# An antibody Fv against a cytochrome b5 heme-binding domain

The target is a cytochrome b5 heme-binding domain-containing protein from Lactobacillaceae.

Target sequence: MALNLTKEELKQYDGKDGHKAYVAIDGTIYDLTDIDAWKGGNHHGLTAGNDLSEQILNAPHKKSVLAKLPVVGQLVD

Starting Fv, numbered sequentially along each chain: VH: QVQLQQSGPGLVKPSQTLSLTCAISGDSVSSYDYAWNWIRQSPSRGLEWLGRIHGVLIEINDYALSVKSRITINPDTSKNQFSLQLNSVTPEDTAVYYCARTGKGDGGGLDIWGQGTLVTVSS VL: DIQMTQSPSSLSASVGDRVTITCRASQTIDDYLAWYQQKPGKAPKLLIYAATSLQSGVPSRFSGSGSGTDFTLTISSLQPEDFATYYCQQDDDLTTFGQGTKVEIK

Modelled complex:
């Protein structure tokens, strides 16, 4: 079942204290919880619970990266 | 300025593992703004992309289908390098091998290349 | 895999000629297309990325055009130093190169 989360609701999914780790990219929310690199909610200065669209704007091959990630739902206003 | 310096043996016997290293200066192998590639070139097959490491959210290895069962590319952040290992080589793997960086953004090209290493596979 | 077919395989031209090289992808690659120049004994050199963007330091006589499946590299006025082999490369998901076009100067 897909979830629709606001930015404020997204913040609770920060990958800390047993929380799931979610990120939003271009309106879509992805689940990073089971990815070892995201244990603790932090990866190369990127933090779970946030919209990362602007921070990763210049990364190459973003479509192929996102295609490998589980989708949770949509970021809503 | 960013430079890529290759190293590794130029002669490998059939059935052995080809191992090359690409040292990066002026940049970081762990930067998610770039991807780090291996390419080879032979008279019979031309330029042939072998694989890359990249990934802004997760570390991803993409490998060409023709070598996927035999290839490994690894970063070494402590030495600021990335490596190529190609298992079970045959004379058909004889080529000049290049490492190369993919520039920023989607559609970026291979903007920085290593000097090239001729690897001959012969008994 | 996405196949890249270059045309022609080779050509001869005179200094000052306008040269066009084409590259066709077996499926759409949007604008994820690059062009390279390679001289004997050297690594390839990036000329054009994102189908139409000129790499820094590359002479303005080089230009790229096209999108989707059909792409063209143009050298507006061929110079003696442009004797080389040219390759296209798609970079949509997995990367593949065209087979190359050898340009010989008469």
């Amino acid at each position: 079942m897909a979830l629709n989360l606001t930015k404020e609701e997204l913040k609770q999914y920060d990958g800390k204290d047993g929380h799931k780790a979610y990120v939003a990219i271009d309106g879509t929310i992805y689940d990073l919880t089971d990815i070892d690199a995201w244990k603790g909610g932090n990866h190369h200065g990127l933090t779970a619970g946030n919209d990362l669209s602007e921070q990763i704007l210049n990364a190459p091959h973003k479509k192929s990266v996102l295609a490998k990630l589980p989708v949770v739902g949509q970021l809503v206003d | 300025q960013v430079q890529l310096q290759q190293s590794g043996p130029g002669l490998v016997k059939p059935s052995q593992t080809l191992s090359l290293t690409c040292a990066i200066s002026g940049d970081s192998v762990s930067s998610y703004d770039y991807a780090w590639n291996w390419i080879r070139q032979s008279p019979s097959r031309g330029l042939e992309w072998l694989g890359r490491i990249h990934g802004v959210l997760i570390e991803i290895n993409d490998y060409a289908l023709s070598v996927k069962s035999r290839i490994t590319i690894n970063p070494d952040t402590s030495k600021n390098q990335f490596s190529l290992q190609l298992n079970s080589v045959t004379p058909e793997d004889t080529a000049v091998y290049y490492c190369a960086r993919t520039g920023k953004g989607d559609g970026g090209g291979l903007d920085i290349w290593g000097q090239g290493t001729l690897v001959t596979v012969s008994s | 895999d996405i196949q890249m077919t270059q045309s022609p395989s080779s050509l001869s031209a005179s200094v000052g000629d306008r040269v066009t090289i084409t590259c066709r992808a077996s499926q759409t690659i949007d604008d994820y297309l690059a062009w390279y120049q390679q001289k004997p004994g050297k690594a390839p050199k990036l000329l054009i990325y994102a189908a139409t963007s000129l790499q820094s330091g590359v002479p303005s006589r080089f230009s790229g055009s096209g999108s989707g499946t059909d792409f063209t590299l143009t050298i507006s006025s061929l110079q003696p130093e442009d004797f080389a082999t040219y390759y296209c490369q798609q970079d949509d998901d997995l990367t593949t190169f065209g087979q190359g076009t050898k340009v010989e100067i008469k």

All structures and effects described here are computed predictions, and none has been confirmed by experiment.

## The VH CDR-H1 and CDR-H2 loops

Q: What happens with Y to F at VH position 34 and L to N at VH position 57?

A: Computed binding goes down sharply, and no reliable complex is modelled. In the starting design, VH L57 of CDR-H2 rests against target I25, V65 and L69, while its backbone hydrogen-bonds to target W38 and H43. VH Y34 only grazes target P60. Putting a polar amide among hydrophobic side chains is the likelier cause, although the two changes are not separated.

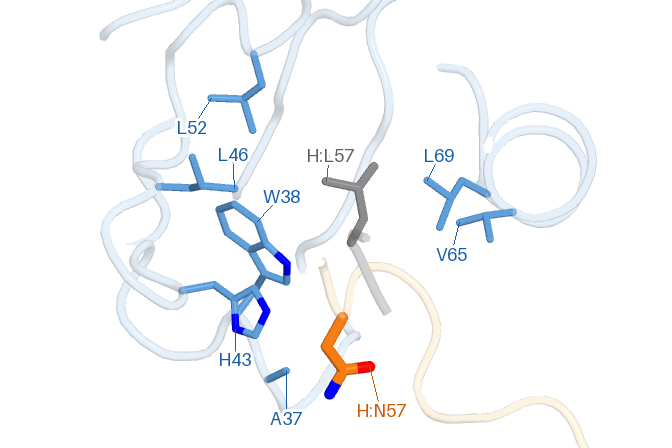
L to N at VH position 57 near target W38, H43, V65 and L69, with the old side chain gray, the new one orange and the target's residues blue. In every panel, a dashed line is a polar contact in that particular model; the description keeps to bonds found in a majority of the models.

Q: How does the Fv respond to S to D at VH position 30 and H to L at VH position 54?

A: Computed binding stays about level, so the starting design remains the running best. VH D30 lies against target H44, which the serine only brushed, and VH L54 contacts target H61 as the histidine did. VH Y32 and D106 add hydrogen bonds to the target backbone, but VL D91 loses its hold on target H61. These gains and losses may cancel.

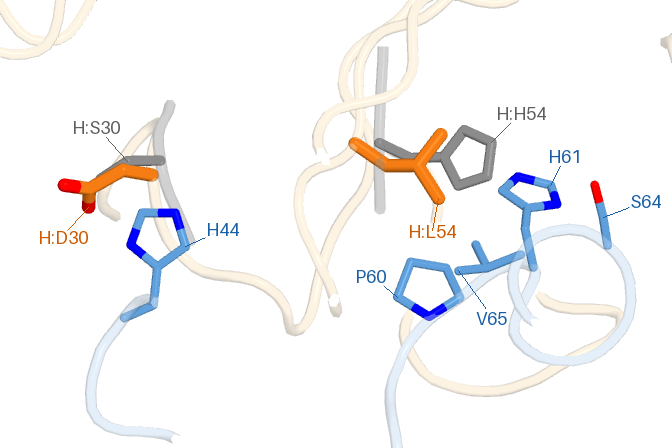
H to L at VH position 54 and S to D at VH position 30, with target H44, P60, H61 and V65.

## CDR-H3 and its neighbouring loops

Q: What follows from A to L at VH position 35 and D to G at VH position 106?

A: The pair is predicted to destabilize the complex severely, leaving no dependable structure. VH A35 sits at the edge of target P60 and H61, where leucine may not fit. VH D106, in CDR-H3, hydrogen-bonds to the backbone of target H61, and glycine has no side chain to take over. Either change could be responsible.

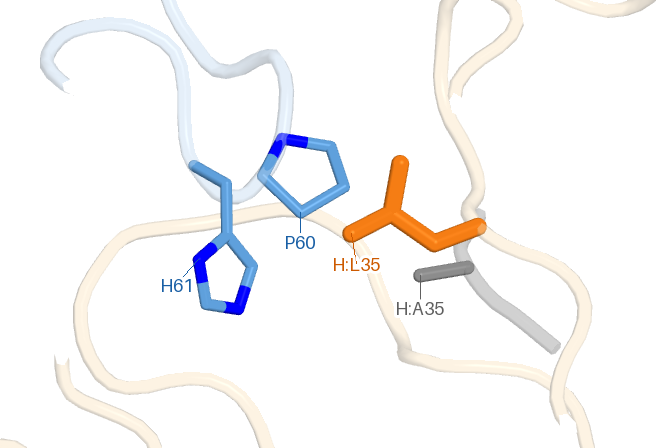
A to L at VH position 35, with target P60 and H61.

Q: What about S to E at VH position 30, D to G at VH position 33 and D to Y at VL position 30?

A: Computed binding falls steeply, and the Fv cannot be placed with confidence. The original residues make only glancing contact: VH S30 with target H44, VH D33 with target N58 and P60, and VL D30 with target K63. Such light contacts do not explain so large a loss.

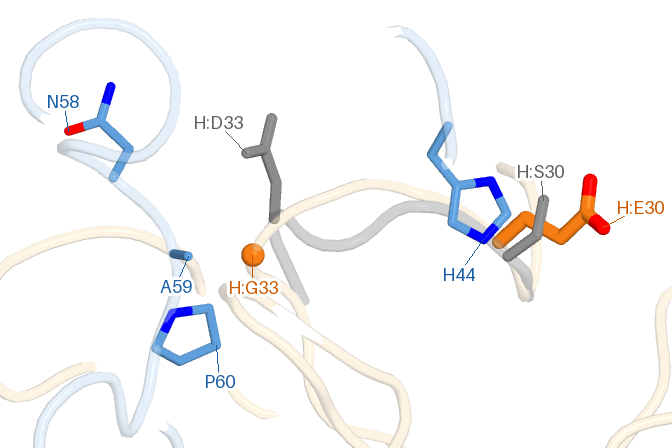
D to G at VH position 33 and S to E at VH position 30, laid onto the earlier design's pose beside target H44, N58, A59 and P60.

Q: How do L to T at VH position 57 and D to N at VH position 106 affect the complex?

A: They are predicted to destabilize it greatly, and no trustworthy binding mode emerges. Threonine is shorter and more polar than the leucine that reaches target I25, V65 and L69. Asparagine resembles the aspartate that bonds to the backbone of target H61, but lacks its charge. Both changes could weaken an anchor point.

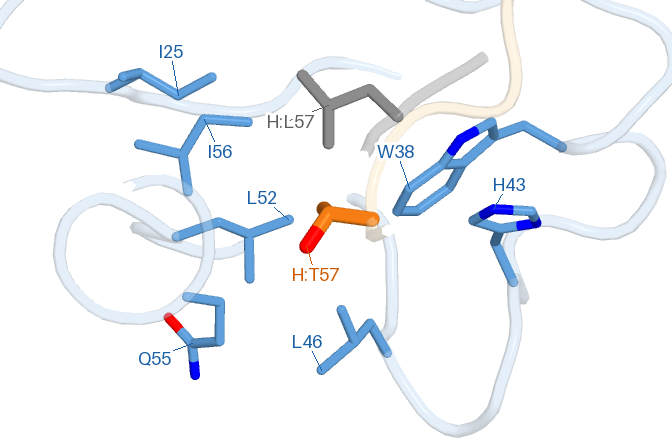
L to T at VH position 57, with target I25, W38, H43, L46 and I56.

## The rim around target H44 and P60

Q: What is the effect of S to H at VH position 30 with A to G at VH position 35?

A: The predicted stability of the complex is essentially unchanged. VH H30 leans on target H44, and VH G35 still skims target P60 but no longer reaches H61. Elsewhere, VH D62 gains a salt bridge to target K68, while VH L57 slips off target L69. As with aspartate, closer contact from VH position 30 brings no evident benefit.

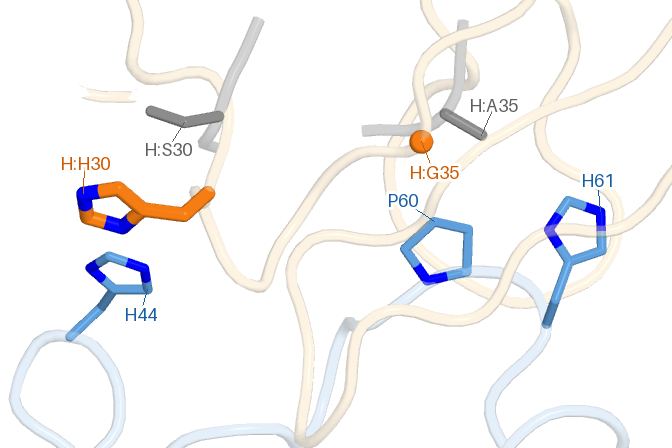
S to H at VH position 30 and A to G at VH position 35, with target H44, P60 and H61.

Q: How does a candidate fare with three VH changes, D to F at position 33, I to M at position 60 and G to N at position 105?

A: Its computed binding goes down. VH F33 hardly reaches target P60, so the ring buries little surface. VH M60 keeps the isoleucine's contacts with target V65 and K68, and VH N105 keeps the backbone hydrogen bond to target N58. Other contacts shift in both directions, and none clearly accounts for the decline.

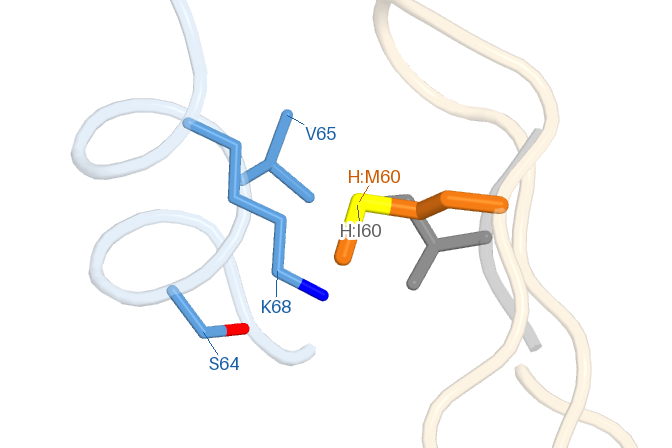
I to M at VH position 60, with target S64, V65 and K68.

Q: What comes of Y to S at VH position 32, D to Y at VH position 106 and D to Y at VL position 92?

A: This combination is predicted to destabilize the complex. VH Y32 covers target H44 and L46, whereas the small serine leaves them and just brushes target A59 and P60. VH Y106 loses the aspartate's hydrogen bond to the backbone of target H61. VL position 92 makes no lasting contact with either side chain, so the two VH changes are the more plausible causes.

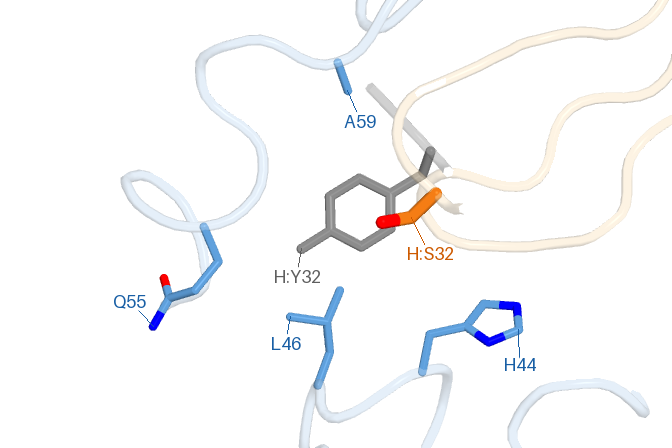
Y to S at VH position 32, with target H44, L46, Q55 and A59.

## Around target H61

Q: What results from D to R at VH position 33, H to L at VH position 54 and D to S at VL position 91?

A: Computed binding holds roughly steady. VH R33 stays at the fringe of target P60, and VH L54 again sits against target H61. VL S91 gives up the aspartate's hydrogen bond to H61 and makes only faint contact. That bond therefore seems dispensable, unless the other changes compensate for it.

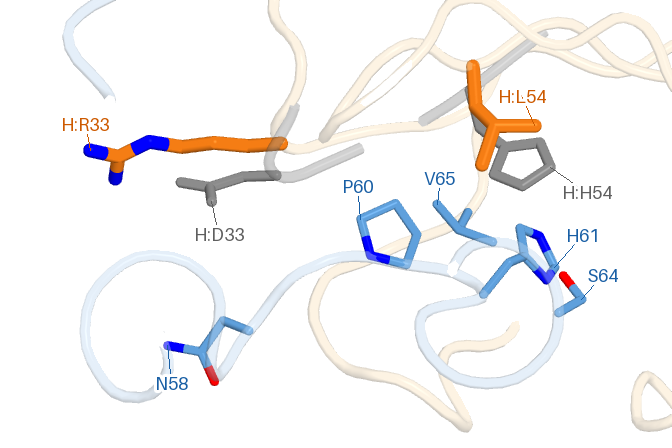
H to L at VH position 54 and D to R at VH position 33, with target N58, P60, H61 and V65.

Q: Where do H to Y at VH position 54 and G to P at VH position 55 leave the design?

A: Computed binding goes down. VH Y54 keeps the contact with target H61, adds a hydrogen bond to it and reaches target V65, while the backbone of VH P55 bonds to target H43. However, VH R52 loses its hydrogen bond to target H61, VH V56 leaves target A59, and VH L57 loses its backbone bond to target W38. The larger ring or the rigid proline may shift CDR-H2, so that the new contacts cost established ones.

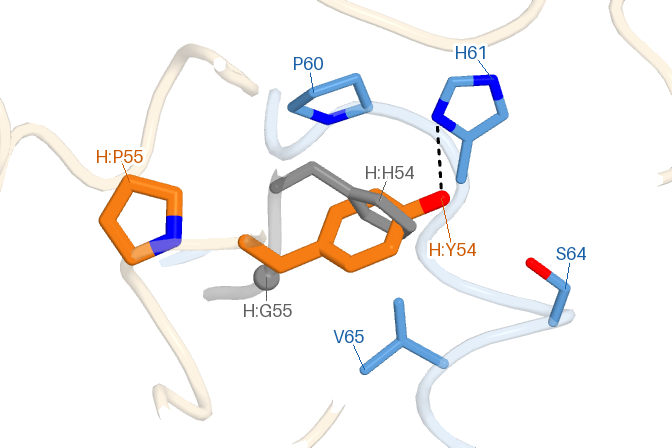
H to Y at VH position 54 and G to P at VH position 55, with target P60, H61, S64 and V65.

Q: What happens when VH takes H to Y at position 54, V to R at position 56 and T to W at position 102?

A: A large destabilization is predicted, with no credible arrangement of the complex. VH H54 and T102 both lie against target H61, and VH V56 contacts target I56 and A59. Every replacement is bulkier, and arginine also brings charge to a nonpolar contact. Crowding is a reasonable inference, though it cannot be assigned to one position.

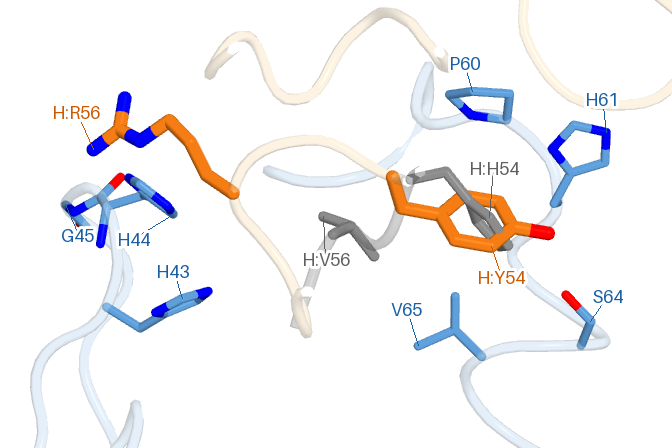
V to R at VH position 56 and H to Y at VH position 54, laid onto the earlier design's pose near target H43, H44, H61 and V65.

## The CDR-H2 tip and target I25, V65 and L69

Q: How does the design fare with S to Q at VH position 30 and L to R at VH position 57?

A: Computed binding drops far below the running best, and the placement of the Fv becomes uncertain. VH S30 is peripheral, just touching target H44. Arginine at VH position 57 would bring a long, charged side chain to target I25, V65 and L69, which probably matters more.

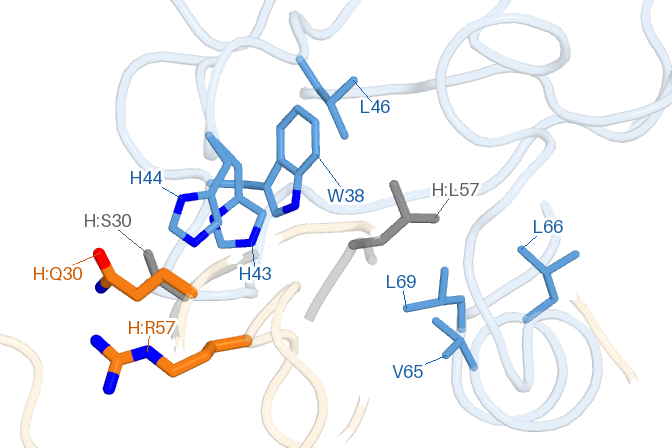
L to R at VH position 57 and S to Q at VH position 30, laid onto the earlier design's pose near target W38, H44, V65 and L69.

Q: And what of Y to M at VH position 34 with L to S at VH position 57?

A: The complex is predicted to be strongly destabilized, again without a reliable structure. VH Y34 has little contact with target P60 to lose, while serine is too small and polar to replace the packing of VH L57. Asparagine, threonine, arginine and serine at position 57 all accompany the same collapse. Each comes with another change, but the pattern suggests that this site needs a hydrophobic side chain.

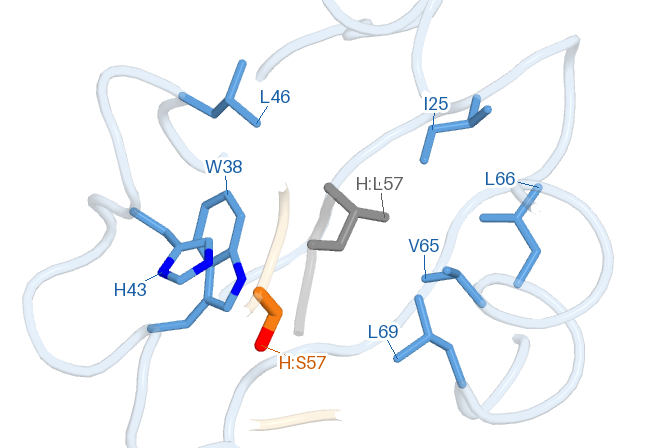
L to S at VH position 57, laid onto the earlier design's pose among target I25, W38, H43, V65 and L69.

## The target loops at H43 to L46 and N58 to H61

Q: What is the outcome of three VH changes, Y to I at position 32, G to Y at position 55 and T to E at position 102?

A: Together they are predicted to stabilize the complex, and this candidate becomes the running best. VH I32 keeps the contacts with target H44 and L46 that serine lost, suggesting that nonpolar bulk is enough there. The glycine at VH position 55 only skirted target V65, whereas Y55 makes a backbone hydrogen bond to target H43. Proline made that bond too, so it alone is unlikely to explain the gain.

VH E102 retains the threonine's contact with target H61, extends to target P60 and hydrogen-bonds to H61, as VL D91 loses its own bond there. A carboxylate is a good partner for a histidine ring, but the credit belongs to the three changes jointly.

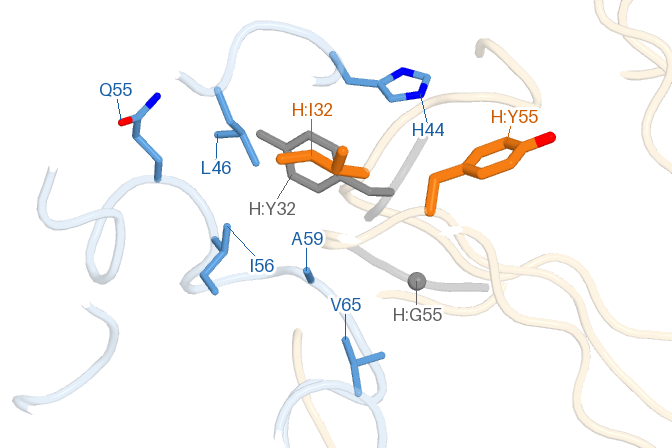
Y to I at VH position 32 and G to Y at VH position 55, with target H44, L46, I56 and V65.

Q: On this running best, what do D to I at VH position 33 and E to D at VH position 59 do?

A: Computed binding goes up, and both changes are carried forward. VH I33 settles against target A59, which the aspartate only grazed. Phenylalanine and arginine did not make this contact in the earlier background, so a compact, branched side chain may fit better. VH D59 comes lightly against target A37, H43 and H44, where the glutamate had no stable contact. VH L57 also trades target L69 for I56.

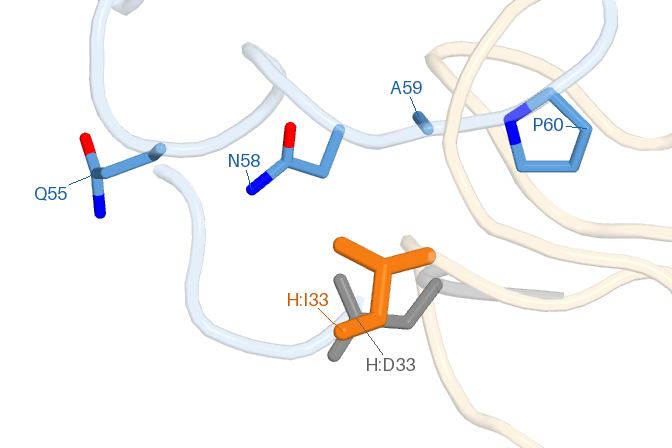
D to I at VH position 33, with target Q55, N58, A59 and P60.

Q: What happens on adding R to H at VH position 52 and D to S at VL position 91?

A: The pair is predicted to stabilize the complex, giving a new running best. VH H52 stays against target H61 but lacks the arginine's hydrogen bond, and VL position 91 is only marginally in contact before and after. The gains appear elsewhere, as backbone hydrogen bonds from VH L57 to target H43 and from VH K104 to target N58. Smaller side chains around target H61 may let the loops seat better, although the local contacts do not establish this.

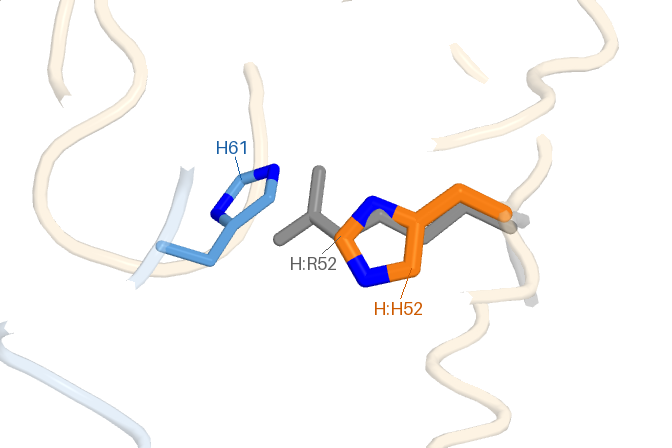
R to H at VH position 52, with target H61.

## The assembled interface

The best design overall carries I32, I33, H52, Y55, D59 and E102 in VH, and S91 in VL. Its computed binding is far above that of the starting Fv, and its interface is modelled with confidence.

Final Fv: VH: QVQLQQSGPGLVKPSQTLSLTCAISGDSVSSIIYAWNWIRQSPSRGLEWLGHIHYVLIDINDYALSVKSRITINPDTSKNQFSLQLNSVTPEDTAVYYCAREGKGDGGGLDIWGQGTLVTVSS VL: DIQMTQSPSSLSASVGDRVTITCRASQTIDDYLAWYQQKPGKAPKLLIYAATSLQSGVPSRFSGSGSGTDFTLTISSLQPEDFATYYCQQSDDLTTFGQGTKVEIK

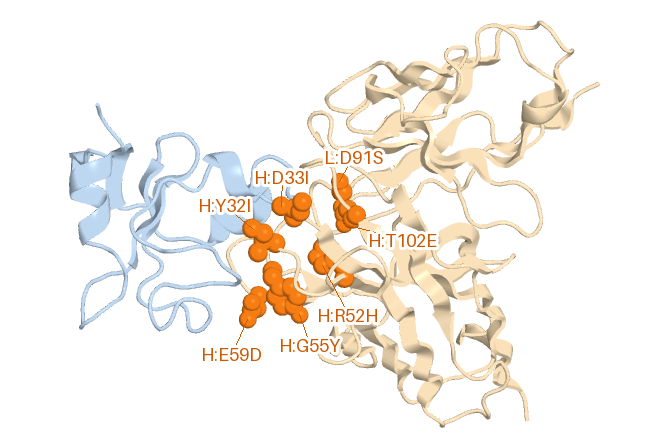
The whole final complex, with the target pale blue, the binder pale orange and the side chains that differ from the start as orange spheres.

## What this target wants from a binder

The predictions favor a hydrophobic CDR-H2 tip. In the final model, VH L57 contacts target I25, I56, V65 and L66, and its backbone bonds to target W38 and H43. Beside it, VH V56 meets target A59 and VH I58 meets target I35 and V65. Nonpolar side chains also suit CDR-H1, with VH I32 on target H44 and L46 and VH I33 on target A59. VH Y55 adds packing against target H44.

Around target H61, the predictions favor moderately sized side chains at VH positions 52 and 54, and a glutamate at VH position 102 to accept a hydrogen bond. VH D106 bonds to the backbone of target H61, K62 and K63, while the backbones of VH K104 and G105 pair with target N58. VL contributes at target K63, through salt bridges from D30 and D92 and packing from Y32.

The predictions disfavor polar or charged residues at VH position 57, replacement of VH D106, a small side chain at VH position 32, and bulky aromatics at VH positions 54 and 102. Every candidate combines several changes, so these preferences are inferred from patterns, with the evidence strongest at VH positions 57 and 106.